# Mutations in an antibody Fv directed at a gamma-butyrobetaine hydroxylase-like domain

The starting design is an antibody Fv modelled against a gamma-butyrobetaine hydroxylase-like N-terminal domain-containing protein from Pseudomonadota. All structures and binding effects described here come from computation, not experiment. Residues are numbered sequentially along each chain.

Target sequence: MSSTPQPEKLTFQREQRQLMVAFDSGETFRIPFELLRVESPSAEVQGHGDNKPPPVTNKDTVGVERAEPIGHYAVRIVFDDGHDSGYFTWSLLYDLGKNGADRMAAYQARVKAFATGSTV

Starting design: VH: QVQLVESGPEMRKPGESLKISCKTSGYNVTRMALAWVRQLPGKGLQWMGIIHPGRGIIRYHPSVQGHVTMSTDSSLTTAYLQWSSLKASDTGIYYCARFMREPNGNVTISSWGQGTLVTVSS VL: DIQLTQSPDSLAVSLGERATINCKSSQSLLNSYYGDNNLAWYQHKSGQPPKLLFFWASMRESGVSDRFSGSGSGTDFTLTIDNLQAEDVALYYCQHGTNWIINFGQGTKLEIK

The predicted pose of the binder on its target:
């Protein structure tokens, strides 16, 4: 009994700037490269301790240079802007796929709040 | 890779029972739905039904409702299509199929079994 | 329930020429969130299981020749096969499915002229 669906196929669709992930649950998701980049599980994006860095912006055209499997549980994604420190677990990819619209909306709200000096 | 392996060809007379199978390899069927699709002589592909054991979903096309039964085994590695009383008009090729779905409900058939030929004649 | 109607029912095309198969849906298949369409195309050759060619109307499945293309939006969709080859002789189906219901077009038989 697995607590997390396992991916069966990852397809990086360069022209559409999105990652398609097909899980063994039969669920198929489309994750924009932008969402992967701005929600990367890395210190640049997530910060250290109590201090969250400003949101990463201007990644709407970011590409993926390559991806490298990490064991049987994650993929390391190397972006064409030089960011390569994000290790995307299968559970993170599932969440980004399933909740992608909500995650993208939350990110955009945070970008707006930072630009106006408010906390939303 | 998920593979769907169907049972071999069958010959029967009208009124006889039949149970054909679709074995999924390296895969727990409770996580996904399987569809049954048939092709009768001179006809196109016709959806017969969908079963999703983990969600308790069984849906039949109206044209086969009450005539066939879909089920899975207790190990959840094999799906079945069963007739209690075959008709000559059941002659055709029967496919099991796995489909992928998106959050908006969109469904595309991603994998097909090799097909089971069922011949029903006196 | 959504109905898919293909045209023509059969066609014969000379080797090296272009084949065009149309699929019309009784309702829009547009995915308003992604902006593409909930339609797939399958090739069914004699003695083989059906093969997925396109999903989302125009997204090519891996291993499908670039001679094939899918296009269209809303209610009108087209499968195009350029530079027709003998191995393209088959039945072709459009398909839409949502939730727990699957609908196929009636099929189009493609032959060499």
């Amino acid at each position: 009994m697995s607590s997390t669906p396992q991916p069966e196929k990852l397809t990086f669709q360069r022209e559409q700037r999105q990652l398609m992930v097909a899980f063994d649950s039969g669920e198929t998701f489309r994750i924009p490269f932008e969402l992967l980049r701005v929600e990367s599980p890395s210190a640049e994006v997530q910060g250290h301790g109590d201090n969250k860095p400003p949101p990463v912006t201007n990644k709407d055209t970011v590409g993926v240079e390559r991806a490298e499997p990490i064991g049987h549980y994650a993929v390391r994604i190397v972006f064409d802007d030089g960011h390569d420190s994000g290790y995307f677990t299968w559970s993170l990819l599932y969440d980004l796929g399933k909740n992608g619209a909500d995650r993208m909306a939350a990110y955009q709200a945070r970008v707006k709040a930072f630009a106006t000096g408010s906390t939303v | 890779q998920v593979q769907l392996v169907e049972s071999g060809p069958e010959m029967r007379k009208p009124g006889e029972s039949l149970k054909i199978s679709c074995k999924t390899s390296g895969y727990n069927v409770t996580r996904m739905a399987l569809a049954w699709v048939r092709q009768l002589p001179g006809k196109g592909l016709q959806w017969m039904g969908i079963i999703h054991p983990g969600r308790g979903i069984i849906r039949y096309h109206p044209s086969v409702q009450g005539h066939v039964t879909m089920s899975t085994d207790s190990s959840l590695t094999t799906a079945y299509l069963q007739w209690s009383s075959l008709k000559a008009s059941d002659t055709g090729i029967y496919y099991c199929a796995r489909f992928m779905r998106e959050p908006n409900g969109n469904v595309t058939i991603s994998s097909w079994g090799q097909g089971t030929l069922v011949t029903v004649s006196s | 329930d959504i109905q898919l109607t293909q045209s023509p029912d059969s066609l014969a095309v000379s080797l090296g020429e272009r084949a065009t198969i149309n699929c019309k849906s009784s309702q829009s298949l547009l995915n308003s969130y992604y902006g593409d369409n909930n339609l797939a195309w399958y090739q069914h050759k004699s003695g083989q299981p059906p093969k997925l060619l396109f999903f989302w109307a125009s997204m090519r499945e891996s291993g499908v020749s670039d001679r094939f293309s899918g296009s269209g939006s809303g209610t009108d969709f087209t499968l195009t096969i350029d530079n027709l080859q003998a191995e393209d002789v088959a039945l072709y189906y459009c398909q839409h499915g949502t939730n727990w219901i699957i609908n196929f077009g009636q099929g189009t038989k493609l032959e060499i002229k």

The Fv sits mainly against the strands and loops near the target's N-terminus. In CDR-H3, heavy R101 makes backbone-to-backbone hydrogen bonds with target G26 and T28, and heavy P103 rests against target F29. Heavy R98 pairs with target E8 and hydrogen-bonds to the backbone of target D24, a residue also met by heavy Y27 and R31.

Target R30 forms salt bridges with heavy E102 and light D36 and is flanked by light Y34 and W56. Light F55 and W56 cover target M20, light E61 pairs with target K9, and light Y33 reaches target A101. Each variant is compared with the reference, the best design up to that point.

## Heavy M32F/M100R and light M59Q

Heavy M32 grazes target D24 and S25, heavy M100 grazes target G26 and T28, and light M59 lies against target Q13 and Q16. With all three replaced, the variant ranks far lower. It has no reliable pose, so the cost cannot be divided among the added bulk, charge and polarity.

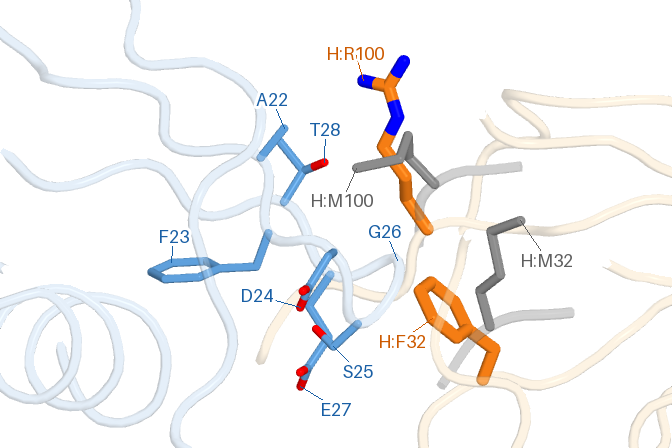
Heavy M100R and M32F near target A22 through T28, with old side chains in gray, new ones in orange and target residues in blue. Throughout, dashed lines are the polar contacts of just the one model drawn; a bond that most other predictions lack is treated as absent in the text.

## Heavy M32F and light G35N

The phenylalanine near target D24 and S25 is now combined with a mutation at light G35, a CDR-L1 residue without lasting target contact. Predicted affinity decreases, and the placement is again uncertain. The ring may fit poorly, or the loop may need glycine's flexibility.

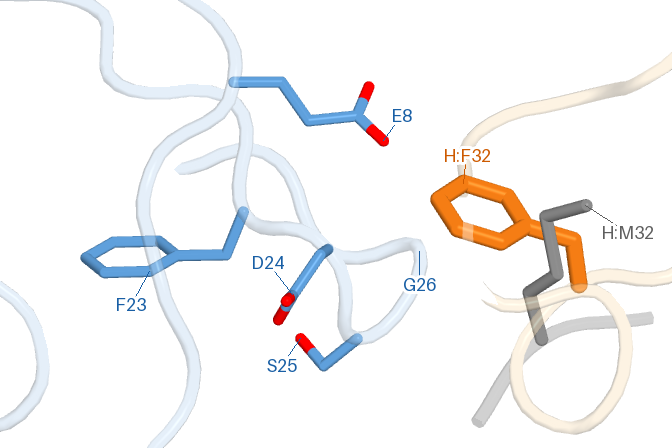
Heavy M32F with target E8 and F23 through G26.

## Heavy Y27F and light Y34F/W56Y

Heavy Y27 contacts target D24, light Y34 contacts target R30, and light W56 spans target M20 and R30. Although all three stay aromatic, the predicted effect is strongly negative. No dependable pose emerges. Hydroxyl groups or ring size may matter, but these mutations are not separated.

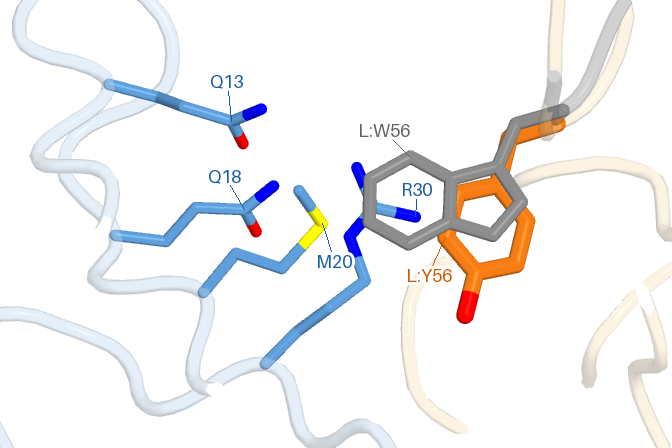
Light W56Y with target Q13, Q18, M20 and R30.

## Heavy R55D

Heavy R55, in CDR-H2, makes no persistent contact with the target. Reversing its charge increases predicted affinity, and the variant becomes the reference. The aspartate also stays clear of the target, so contacts do not explain the gain. Longer-range electrostatics or a change in the loop could contribute.

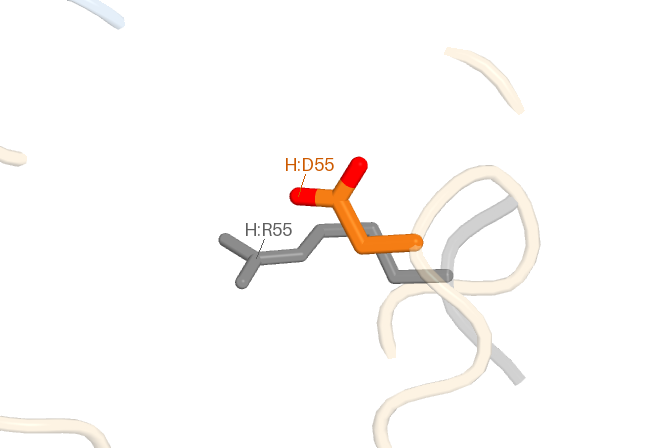
Heavy R55D, with no target residue near enough to be drawn.

## Light Y34G

This mutation removes the CDR-L1 ring lying against target R30. The variant ranks much lower and cannot be placed with confidence. An aromatic face suits arginine's flat, charged end, and glycine probably gives up that support while loosening the loop.

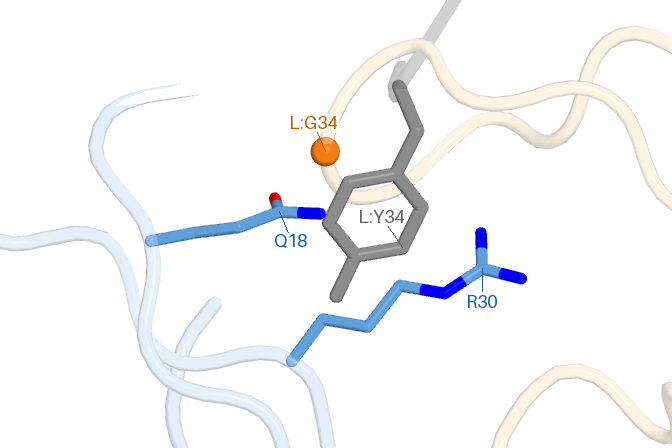
Light Y34G with target Q18 and R30.

## Heavy M100S/E102Q

In the reference, both CDR-H3 residues touch target T28, and heavy E102 also pairs with target R30. Predicted affinity decreases sharply when they are mutated together. The pose is unresolved, but serine offers less nonpolar surface and glutamine cannot form a salt bridge. Either loss could be responsible.

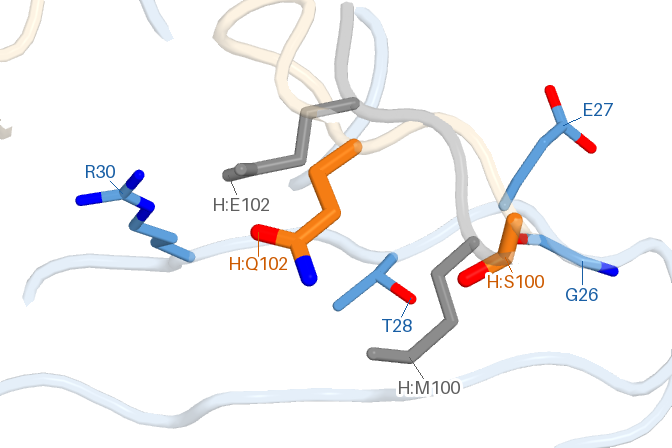
Heavy E102Q and M100S, laid onto the earlier design's pose, with target G26, E27, T28 and R30.

## Heavy R101Y

Heavy R101 binds target G26 and T28 through its backbone. Tyrosine here has a large negative predicted effect and leaves no trustworthy pose. Since tyrosine has the same backbone groups, the old contacts do not explain this. Losing a positive charge near target E27 may matter in this sequence background.

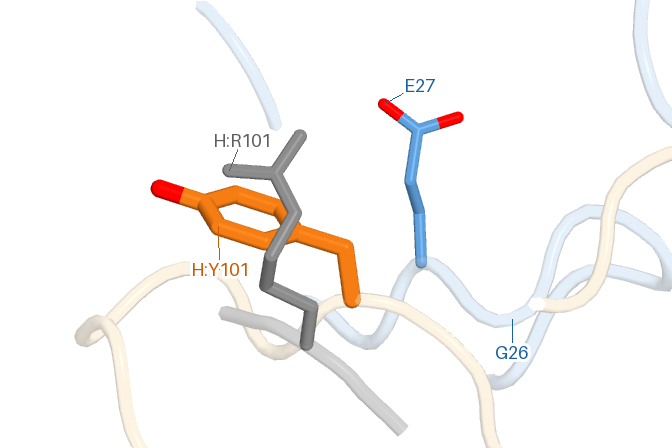
Heavy R101Y, laid onto the earlier design's pose, with target G26 and E27.

## Light F55Y/W56E

Framework residue light F55 and its CDR-L2 neighbour W56 cover target M20, and the tryptophan also meets target R30. The double mutant ranks far below the reference, with no settled binding mode. Glutamate could in principle pair with the arginine, but a charge and an extra hydroxyl probably suit the nonpolar methionine poorly.

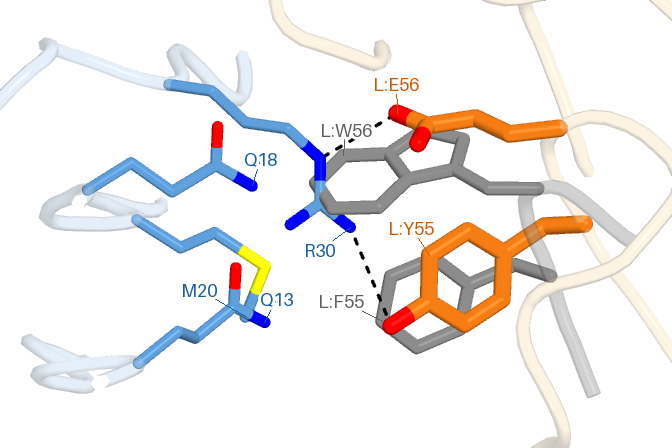
Light W56E and F55Y with target Q13, Q18, M20 and R30.

## Heavy R31W/F99Y and light Y34N

Heavy R31 now only brushes target S3 through P5, D24 and S25. Heavy F99 brushes target G26, while light Y34 lies against target R30. A steep decrease in predicted affinity follows the triple mutation, and the pose is unreliable. Loss of the light-chain ring is a plausible cause, though the heavy-chain mutations may add to it.

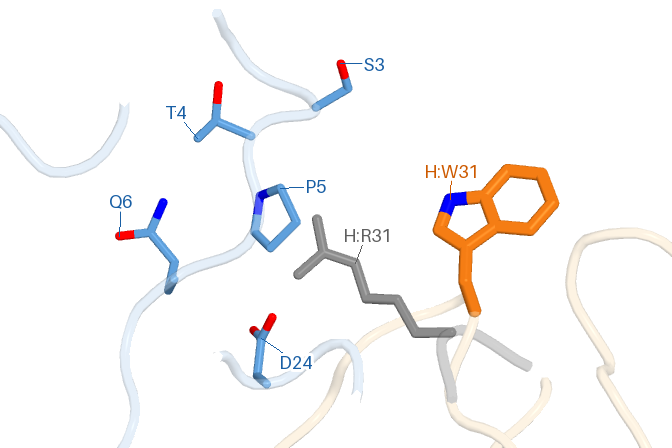
Heavy R31W, laid onto the earlier design's pose, with target S3 through Q6 and D24.

## Heavy A33S and light A57G

Neither alanine, in CDR-H1 and CDR-L2 respectively, holds a contact with the target. The predicted effect is positive, and both mutations enter the reference. Heavy S33 now hydrogen-bonds to the backbone of target S25, while light G57 remains out of contact. A small hydroxyl reaching an exposed loop backbone is the likelier explanation, although the serine is not tested alone.

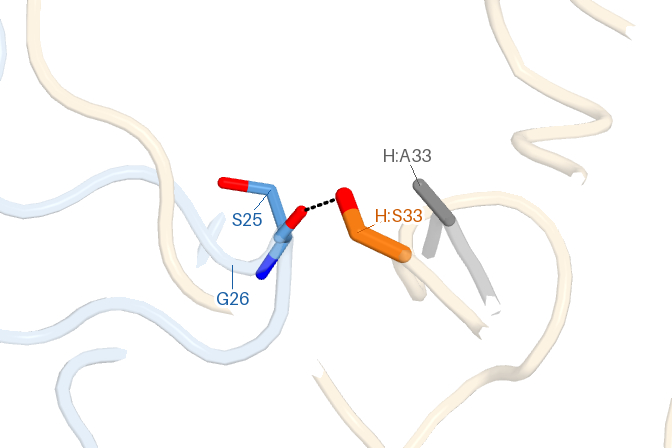
Heavy A33S with target S25 and G26.

## Heavy N28S/G54S/R101K

Heavy N28 and G54 have no regular target partners. Heavy R101 touches target E27 in addition to its backbone bonds with target G26 and T28. This variant ranks higher and is carried forward as the reference. Lysine retains the backbone bonds and positive charge but loses the E27 contact, and neither serine engages the target. No new contact at these positions accounts for the gain.

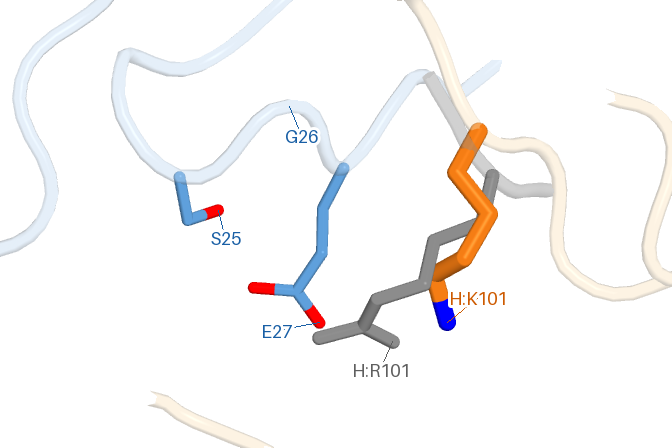
Heavy R101K with target S25, G26 and E27.

## Heavy S28N/K101Y/S110T

Heavy S28 and S110 lack stable target contacts, while heavy K101 carries the backbone pairing. Predicted affinity is essentially unchanged, so the reference stays. Tyrosine keeps the pairing and lies against target G26 and E27, and the other new residues make no lasting contact. Elsewhere, heavy H52 loses a hydrogen bond to the target S25 backbone, and light W56 loses contact with target Q13. Given the earlier R101Y result, tolerance of tyrosine seems to depend on the surrounding sequence, and positive charge is not an absolute requirement.

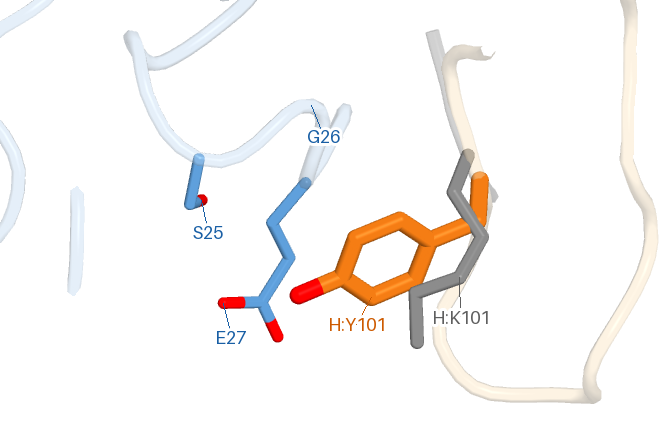
Heavy K101Y with target S25, G26 and E27.

## Heavy S28D

An acid replaces heavy S28, which has no sustained target contact. The variant ranks about level with the reference and is not adopted. Aspartate makes no contact either, consistent with a peripheral position that accepts small polar residues.

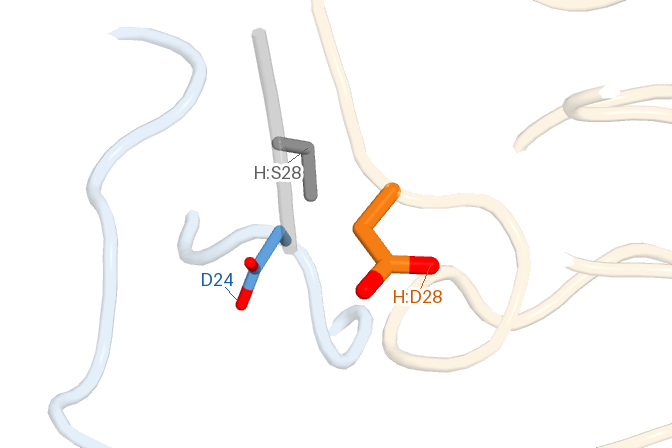
Heavy S28D with target D24.

## Light W56V

In the reference, light W56 spans target Q13, M20 and R30. With valine, predicted affinity decreases greatly. Only the R30 contact survives at this position, and new contacts from heavy M100 to target G26 and light Y33 to target A101 do not compensate. The broad indole probably covers a surface that a short, branched side chain cannot.

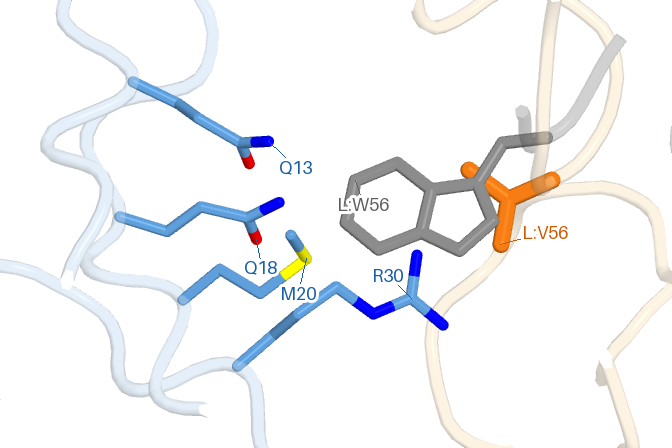
Light W56V with target Q13, Q18, M20 and R30.

## Light N31M

Light N31, in CDR-L1, only skims target R30. The predicted effect of methionine is strongly negative. It skims the arginine too, and light Y33 gains contact with target A101, while the heavy H52 bond to target S25 and the light W56 contact with target Q13 disappear. Those losses also occur in the neutral S28N/K101Y/S110T variant, so they are an incomplete explanation. The asparagine may help shape its loop.

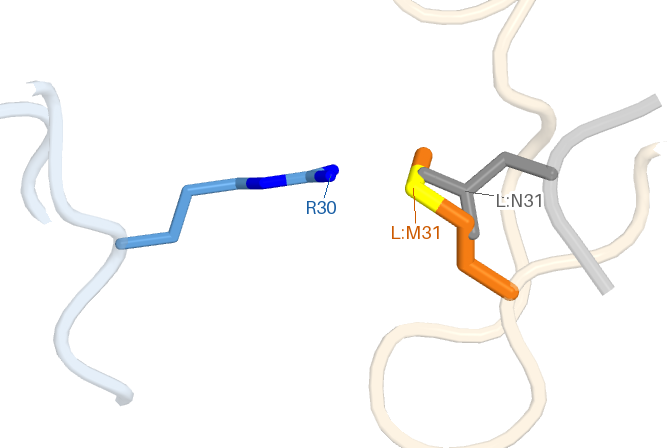
Light N31M with target R30.

## Heavy F99I/K101Y and light Y34F

Heavy F99 lightly touches target G26, heavy K101 pairs with the target backbone, and light Y34 flanks target R30. The variant ranks far lower. The new residues keep these contacts, with tyrosine adding packing against target G26 and E27. Light W56 gains target T28 but loses Q13, the heavy H52 bond to target S25 breaks, and light E61 loses its salt bridge with target K9. These changes suggest a shifted interface, which cannot be traced to one mutation.

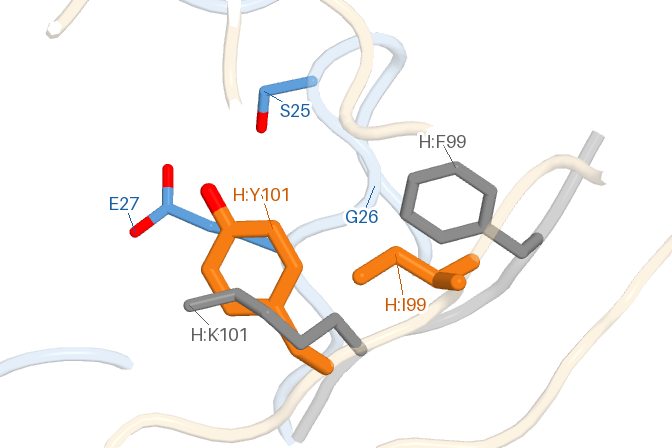
Heavy K101Y and F99I with target S25, G26 and E27.

## Light Y34R

Arginine replaces the tyrosine resting against target R30. Predicted affinity decreases steeply, and no credible pose is found. As with glycine, the aromatic face is lost, and here two positive charges may also repel.

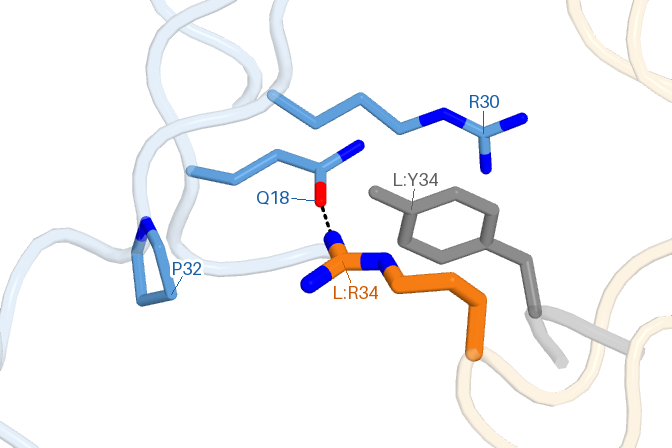
Light Y34R with target Q18, R30 and P32.

## The final design and what the target favors

The best design is the reference established by heavy N28S/G54S/R101K. It carries heavy N28S/A33S/G54S/R55D/R101K and light A57G, and ranks far higher than the start, with a moderately confident predicted interface.

Final design: VH: QVQLVESGPEMRKPGESLKISCKTSGYSVTRMSLAWVRQLPGKGLQWMGIIHPSDGIIRYHPSVQGHVTMSTDSSLTTAYLQWSSLKASDTGIYYCARFMKEPNGNVTISSWGQGTLVTVSS VL: DIQLTQSPDSLAVSLGERATINCKSSQSLLNSYYGDNNLAWYQHKSGQPPKLLFFWGSMRESGVSDRFSGSGSGTDFTLTIDNLQAEDVALYYCQHGTNWIINFGQGTKLEIK

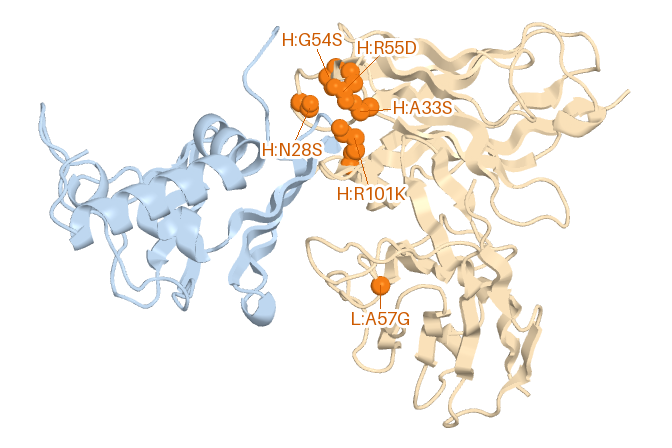
The whole final complex, with the target in pale blue, the binder in pale orange and side chains that differ from the start as orange spheres.

The predictions favor keeping the aromatic and acidic setting around target R30 and M20. Light Y34 and W56 have the clearest support, since each suffers when mutated alone. Beside them, the model places acidic heavy E102 and light D36 against target R30, and nonpolar light F55 and heavy M100 against target M20. Heavy R98 and light E61 supply complementary charges for target E8 and K9. These supporting residues are not tested individually.

Along target S25 through T28, the predictions favor backbone hydrogen bonding, from small polar heavy S33, from heavy H52 and from the main chain of heavy 101, where the best design has lysine. Outside the interface they favor aspartate over arginine at heavy 55 and allow small polar residues at heavy 28. They argue against removing the ring or adding positive charge at light 34, shrinking light W56, placing methionine at light 31, and stripping both nonpolar bulk and negative charge from heavy M100 and E102.